The target is the sulfurtransferase complex subunit TusD from Gammaproteobacteria.

Target sequence: MKVLVIVNHAPWGGTLGLTALRLSRAMAADGLQLAAVFFREEGVYQCQPGRTSDAGTPDLATAWGELARECGVPLLLCSSASQRRLPSPPANDFREAGLAEVFELMEGCDRVVSF

Starting minibinder sequence: QRTIREAVEIAKHLVPADVEDMRAAGRTSEAAIERAADRILEAIHDPDGSGLTPGERAELRAIFEQMHREELAQ

In silico complex, binder last:
């Protein structure tokens, strides 16, 4: 089964980003194919190191990068949200993508999960 | 059917995390289970934009509620 994960929520103010990460890790470990993780709206902030709700908790941007490198999962930022919200282009395991690329990925997926 | 099987397969990975959070918050009532099941229903989509039929939605809601109930019982 091939899945696209969409993250709409920031790394702070709640647990939805962490839940998305835990789901993505668990699905990849069980042999499900992750087409990508696509970050929209405030979800683009997931790419920023040091943006977590609590001191001492794992840095979500780092954890996403580990997933990407270990499992070959693309981490895609909505281009318009990234340009509107982030002070500079992503410098790590994340990259910008337009809706045309994301829709093409979705056509190849069986399910989409949104946070 | 295929839609049901695929959604259940994804839910198998979400329900343990939900239950962990529910236990930590002390929210283990039937109402909490219903809300957790509804959240999973809202989170999982078909990529072509086709929605769940009313029958599929009702069946999945019952399945997700039971999955949470069973996980909480462990």

Every structure and binding effect described here is predicted by computation, not measured.

The first design makes the swap A17I in helix 1 of the binder and scores far below the starting sequence. The original alanine only grazes target R22, and with isoleucine the binder cannot be placed reliably on the target. There are thus no new contacts to explain the result. The starting sequence remains the current lead, the design on which each new swap is made.

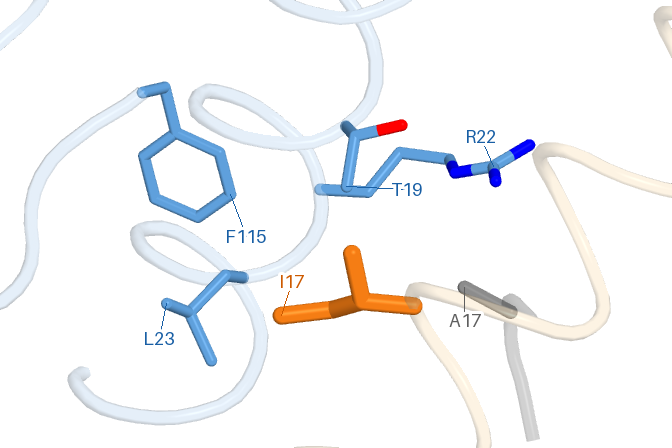
A17I laid onto the earlier pose, with the old side chain in gray, the new one in orange, and target T19, R22, L23 and F115 in blue. Throughout, dashed lines are the polar contacts of just the one model drawn; the text goes by what most predictions agree on, which may be fewer bonds.

A43L, in helix 2, is predicted to destabilize the complex severely. Binder A43 forms a main-chain hydrogen bond with the backbone of target S114, whereas the leucine variant has no dependable binding geometry. Such a bond requires the two chains to approach closely, so a larger side chain may be hard to accommodate.

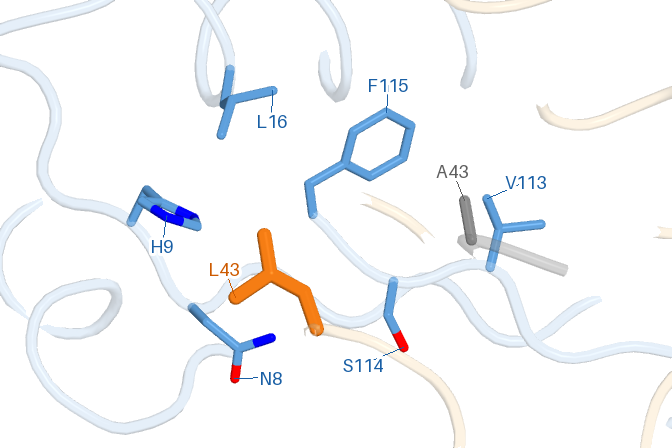
A43L superimposed on the earlier pose, among target N8, H9, L16, V113, S114 and F115.

Placing glutamate in helix 1 with A17E is computed to be highly unfavorable. An acid might seem a natural partner for target R22, which the alanine brushes, but the model yields no trustworthy complex. A nearby opposite charge does not guarantee a salt bridge.

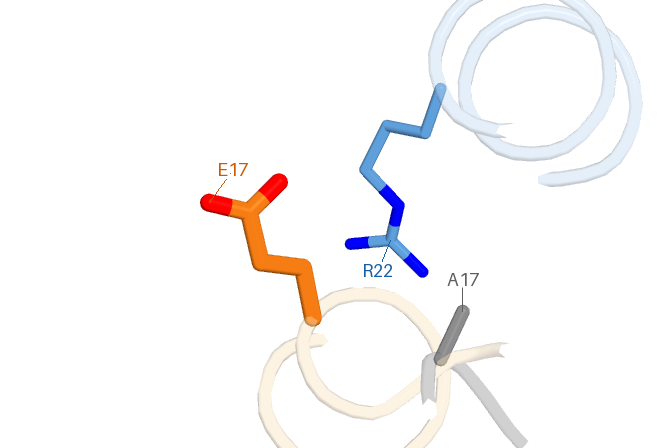
A17E overlaid on the earlier pose beside target R22.

A17D puts a shorter acid at the same position and also scores far below the current lead. The light touch on target R22 again gives way to an uncertain placement. Either acid may be repelled by the binder's own E20 and D21, a helical turn away, and aspartate is also a poor helix former.

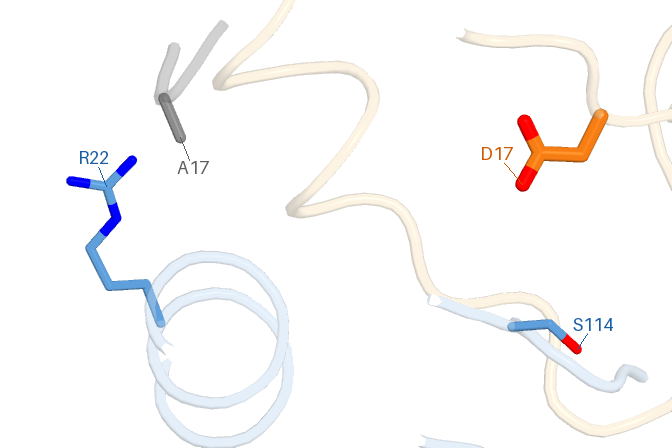
A17D laid onto the earlier pose, with target R22 and S114.

With E6K and E20L together in helix 1, the modelled interface deteriorates sharply. Binder E6 rests against target M1 and forms a salt bridge with R111, although it also lies near the like-charged D110. Binder E20 pairs with target R22. The double variant removes the acids behind these bridges and finds no convincing orientation, but the damage cannot be assigned to either swap alone.

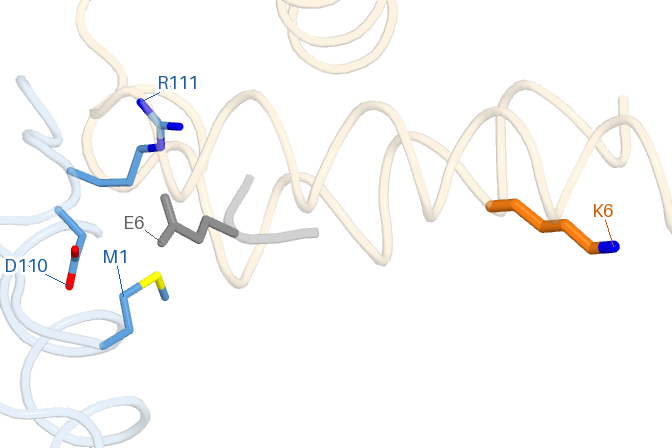
E6K from the double variant, overlaid on the earlier pose near target M1, D110 and R111.

E9Y, also in helix 1, is expected to hurt binding greatly. Binder E9 lies against target M1 and L32, with its charge uncomfortably close to that of D30. Tyrosine removes this repulsion, yet the variant has no well-defined position on the target. Its broad, rigid ring may fit the site less well than a slender, flexible chain.

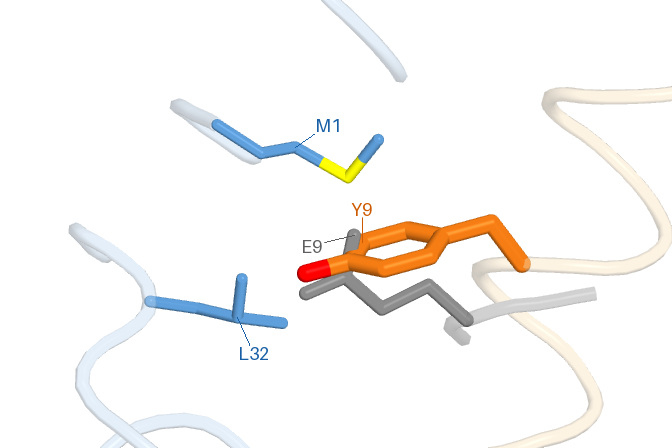
E9Y with target M1 and L32.

In the loop after helix 2, D46I is predicted to destabilize the complex strongly. Binder D46 forms a salt bridge with target R111, and the isoleucine variant cannot be docked with confidence. A bulky, branched hydrocarbon offers the arginine no polar partner and may also constrain the loop. The starting sequence is still the current lead.

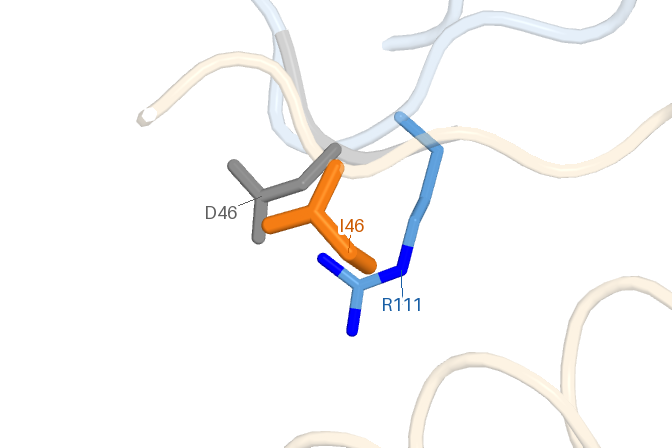
D46I beside target R111.

The design carrying E9R scores above the current lead. Like glutamate, arginine lies along target M1 and L32, but it also forms a salt bridge with target D30 and a hydrogen bond to that residue's backbone. Turning a repulsion into an attraction while keeping the nonpolar contacts probably accounts for the gain, even though the bridge between binder D21 and target R22 drops out. E9R is carried forward.

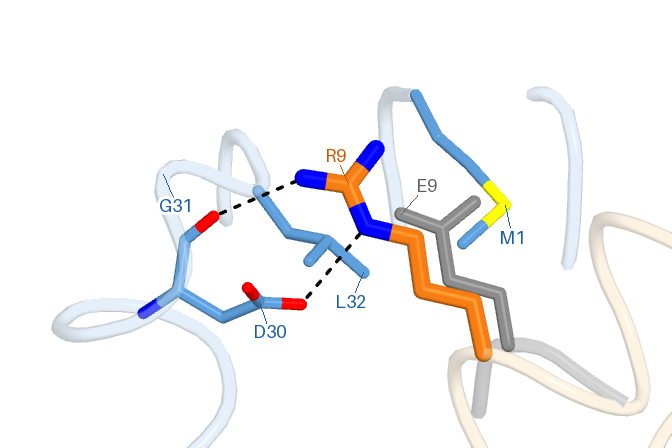
E9R with target M1, D30, G31 and L32.

When the loop swaps H45Q and D46S are added together, the modelled interface improves. Binder Q45 gives up the histidine's packing against target V112 but keeps the backbone hydrogen bond to it. Binder S46 exchanges the salt bridge with target R111 for a hydrogen bond, and binder P47 loses contact with target C109. These changes do not readily explain the gain, and neither swap can be credited separately. Both join E9R in the current lead.

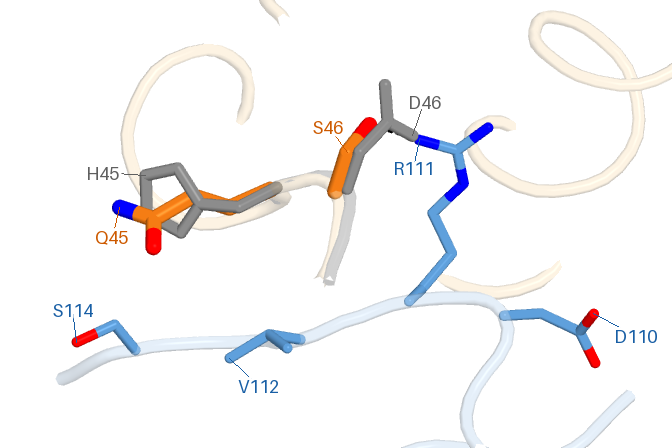
H45Q and D46S alongside target D110, R111, V112 and S114.

G51P, farther along the loop, is predicted to stabilize the complex. Neither glycine nor proline makes lasting contact with the target, so the effect is presumably indirect. Binder P47 gains contact with target C109, R111 and V112 while leaving M106, and binder S46 loses its hydrogen bond to R111. Proline restricts the backbone far more than glycine does and may hold the loop in a shape that seats P47 well. The swap is retained.

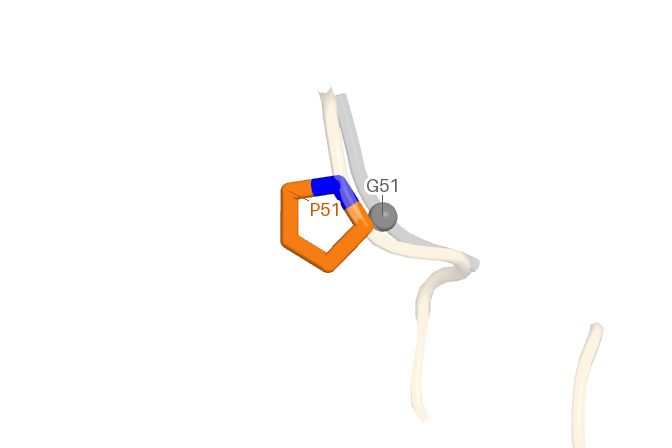
G51P, with no target residue near enough to be drawn.

R9V is computed to be unfavorable. Valine still meets target M1, but it loses L32 and cannot reproduce the arginine's salt bridge or hydrogen bond with D30. Binder I10 also parts from target M27, while binder D21 regains its bridge to R22. The comparison suggests that both reach and positive charge matter at position 9, and the current lead keeps its arginine.

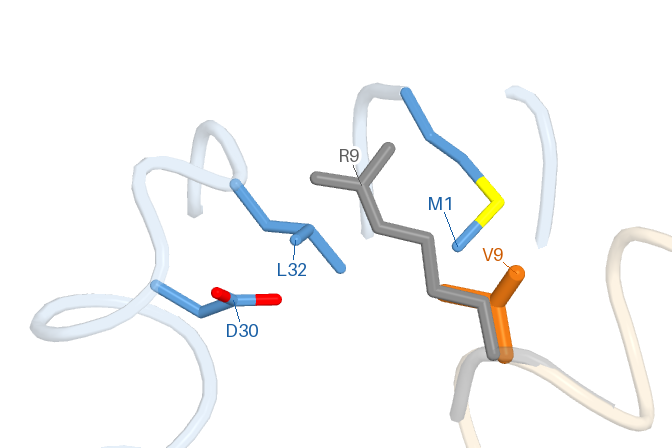
R9V with target M1, D30 and L32.

A17I, now made in a binder carrying E9R, H45Q, D46S and G51P, scores far above the current lead. Where alanine has no persistent contact, isoleucine nestles against target R22 and L23. Binder I10 also gains contact with target V3, and the salt bridge from binder D21 to target R22 returns. The larger hydrocarbon plausibly suits the nonpolar surface formed by the leucine and the arginine's stalk. This design becomes the current lead.

The same swap scores very poorly in the starting sequence, so its value depends on the rest of the binder. The intervening swaps may secure the binding geometry enough for isoleucine to be useful, although the contacts do not show which of them matters.

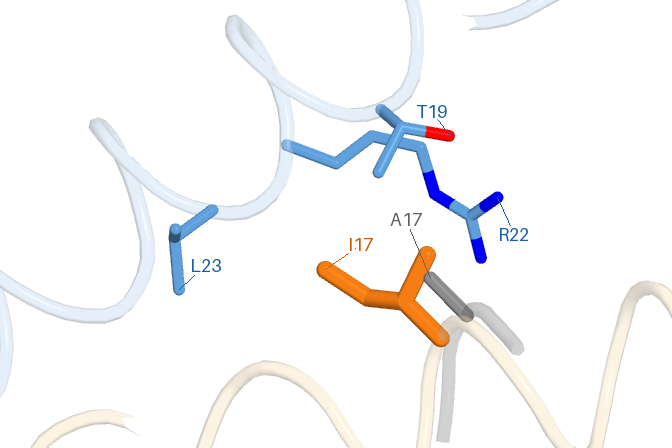
A17I with target T19, R22 and L23.

I44M, at the start of the loop, leaves the modelled interface about as good as before. Isoleucine skims target R111 and V112, and methionine skims only V112. Binder Q45 picks up a backbone hydrogen bond to R111 and contact with V112, while binder E6 loses its salt bridge to R111. These shifts may offset one another, and I44 stays.

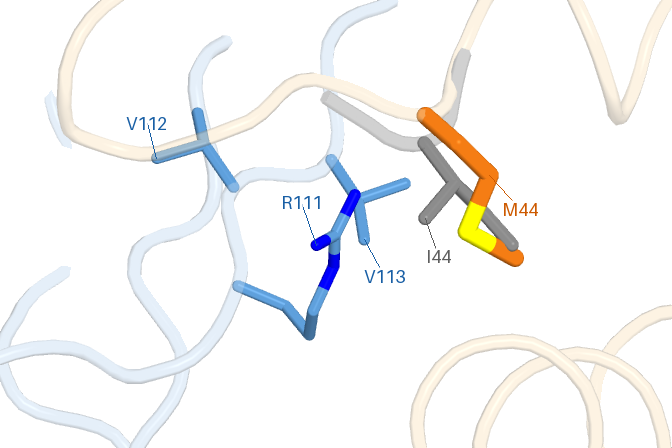
I44M near target R111, V112 and V113.

K12A is expected neither to help nor to hurt appreciably. Although this position lies in helix 1, neither lysine nor alanine engages the target consistently, so shortening the side chain probably takes little from the interface. The current lead is unchanged.

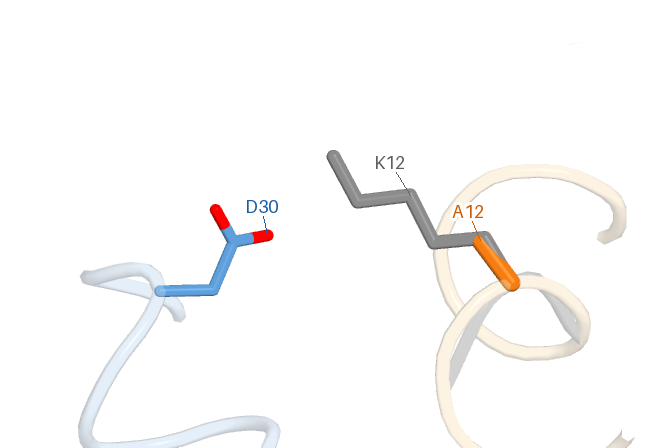
K12A with target D30.

With S46W, the modelled interface deteriorates greatly. Serine makes only glancing contact with target R111 and V112, whereas tryptophan presses against R111. Meanwhile, over in helix 1, binder I10 loses its contacts with target V3 and L23. The large ring may gain its local contact by shifting the binder out of a better overall fit. Together with D46I, this suggests that position 46 tolerates hydrophobic bulk poorly, and serine is kept.

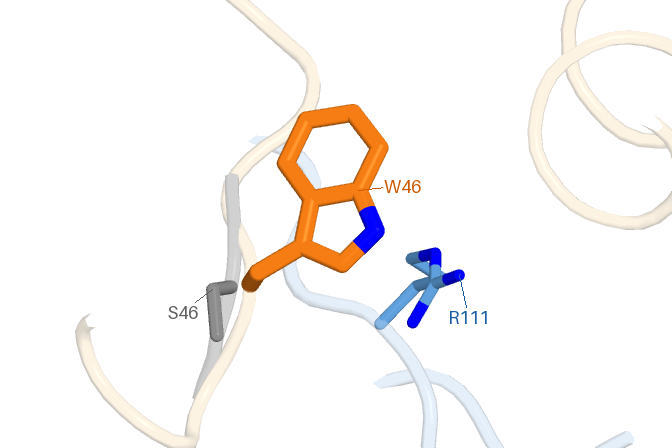
S46W beside target R111.

The design with T3S, near the beginning of helix 1, scores about level with the current lead. Threonine leans on target R111, which the smaller serine scarcely reaches. Binder E6 also loses its packing against that arginine, while binder I44 comes into contact with it. The threonine's methyl group appears dispensable, but the swap offers no clear advantage and is not adopted.

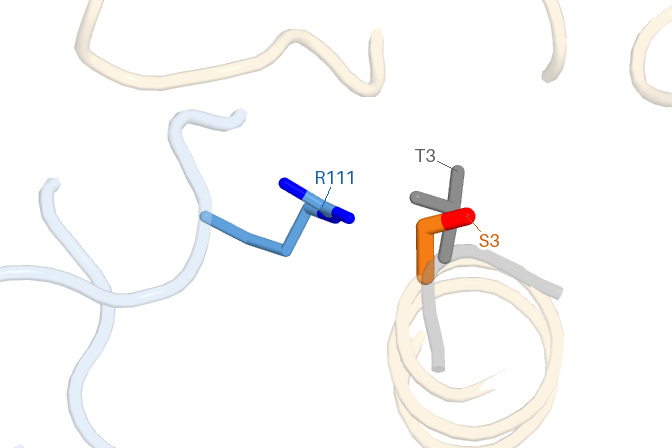
T3S near target R111.

Combining I10H in helix 1 with Q45F in the loop is predicted to destabilize the complex severely. In the current lead, binder I10 sits among target M1, V3, L23, M27, R111 and V113, and binder Q45 bonds through its backbone to target V112. The variant gives no reliable bound arrangement. Polar histidine seems a poor match for the largely hydrophobic pocket, though phenylalanine could also disturb the loop. Neither swap is kept.

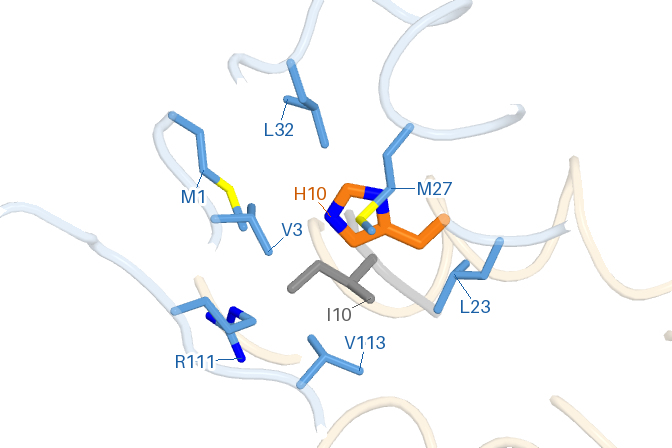
I10H among target M1, V3, L23, M27, L32, R111 and V113.

I10E on its own is computed to be strongly unfavorable. The isoleucine's snug fit in the target pocket is replaced by a complex too uncertain to interpret. Burying a carboxylate among methionine, valine and leucine side chains means stripping away its water, a cost that nearby target R111 apparently cannot repay. The current lead retains I10.

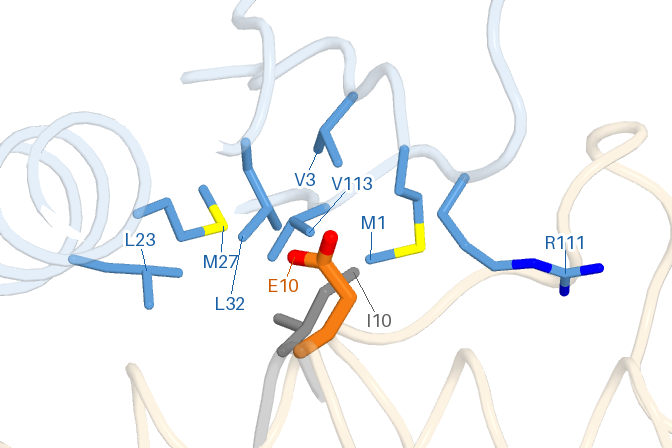
I10E laid onto the earlier pose, with target M1, V3, L23, M27, L32, R111 and V113.

The loop swap S50R is computed to be roughly neutral. Neither serine nor arginine holds a contact with the target. Binder P47 regains its contact with target M106, but without an evident overall benefit, so S50 remains.

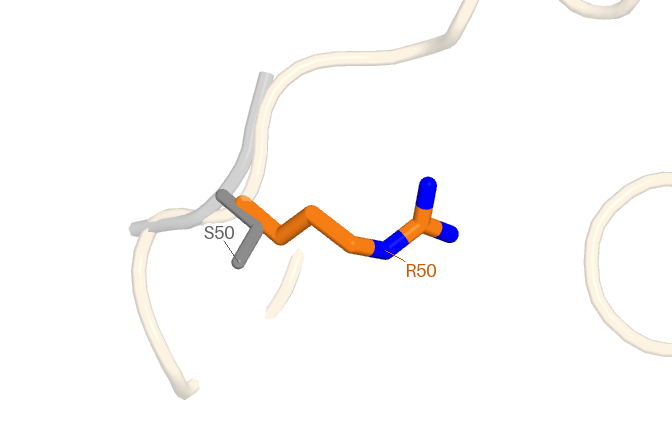
S50R, with no target residue within drawing range.

The best design overall carries E9R, A17I, H45Q, D46S and G51P. It scores far above the starting sequence, and its interface is predicted with confidence.

Final sequence: QRTIREAVRIAKHLVPIDVEDMRAAGRTSEAAIERAADRILEAIQSPDGSPLTPGERAELRAIFEQMHREELAQ

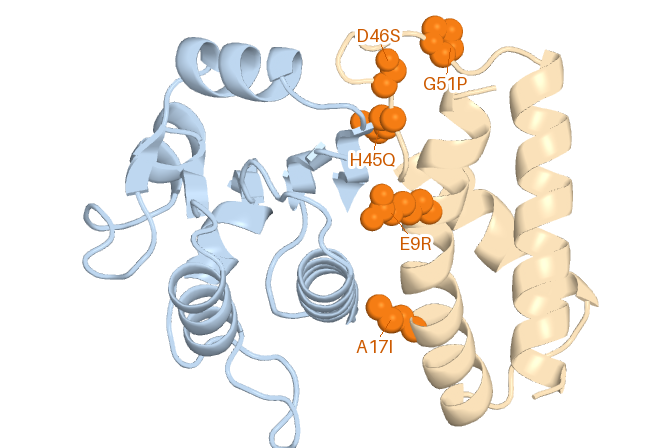
The whole final complex, with the target in pale blue, the binder in pale orange, and side chains that differ from the start as orange spheres.

Against TusD, the predictions favor a binder helix with a nonpolar stripe at positions 10, 14 and 17. Binder I10 fills the pocket lined by target M1, V3, L23, M27, R111 and V113, while binder L14 meets target L23 and F115. Binder I17 extends the stripe over target R22 and L23, although its benefit appears only in the design that already has R9 and the revised loop.

Around this stripe, the favored side chains complement the target's charges. A long, positive residue at binder position 9 pairs with target D30 while covering M1 and L32. Binder H13 also hydrogen-bonds to D30 and rests against target A26 and M27. Binder acids face the target's arginines, with E6 at R111 and both E20 and D21 at R22.

Along the target's C-terminal strand, the models favor a close backbone fit, with binder positions 43 and 45 hydrogen-bonded to target S114 and V112 respectively, and binder P47 lying against target C109 through V112. The preferred binder has a small residue at 43, a small polar one at 46 alongside Q45, and a proline at 51 that may stiffen the loop. The swaps tested at binder positions 3, 12, 44 and 50 make little difference. The predictions argue against acids at 10 or 17, tyrosine or valine at 9, bulky hydrophobic residues at 43 or 46, and replacing the acids at 6 and 20 together.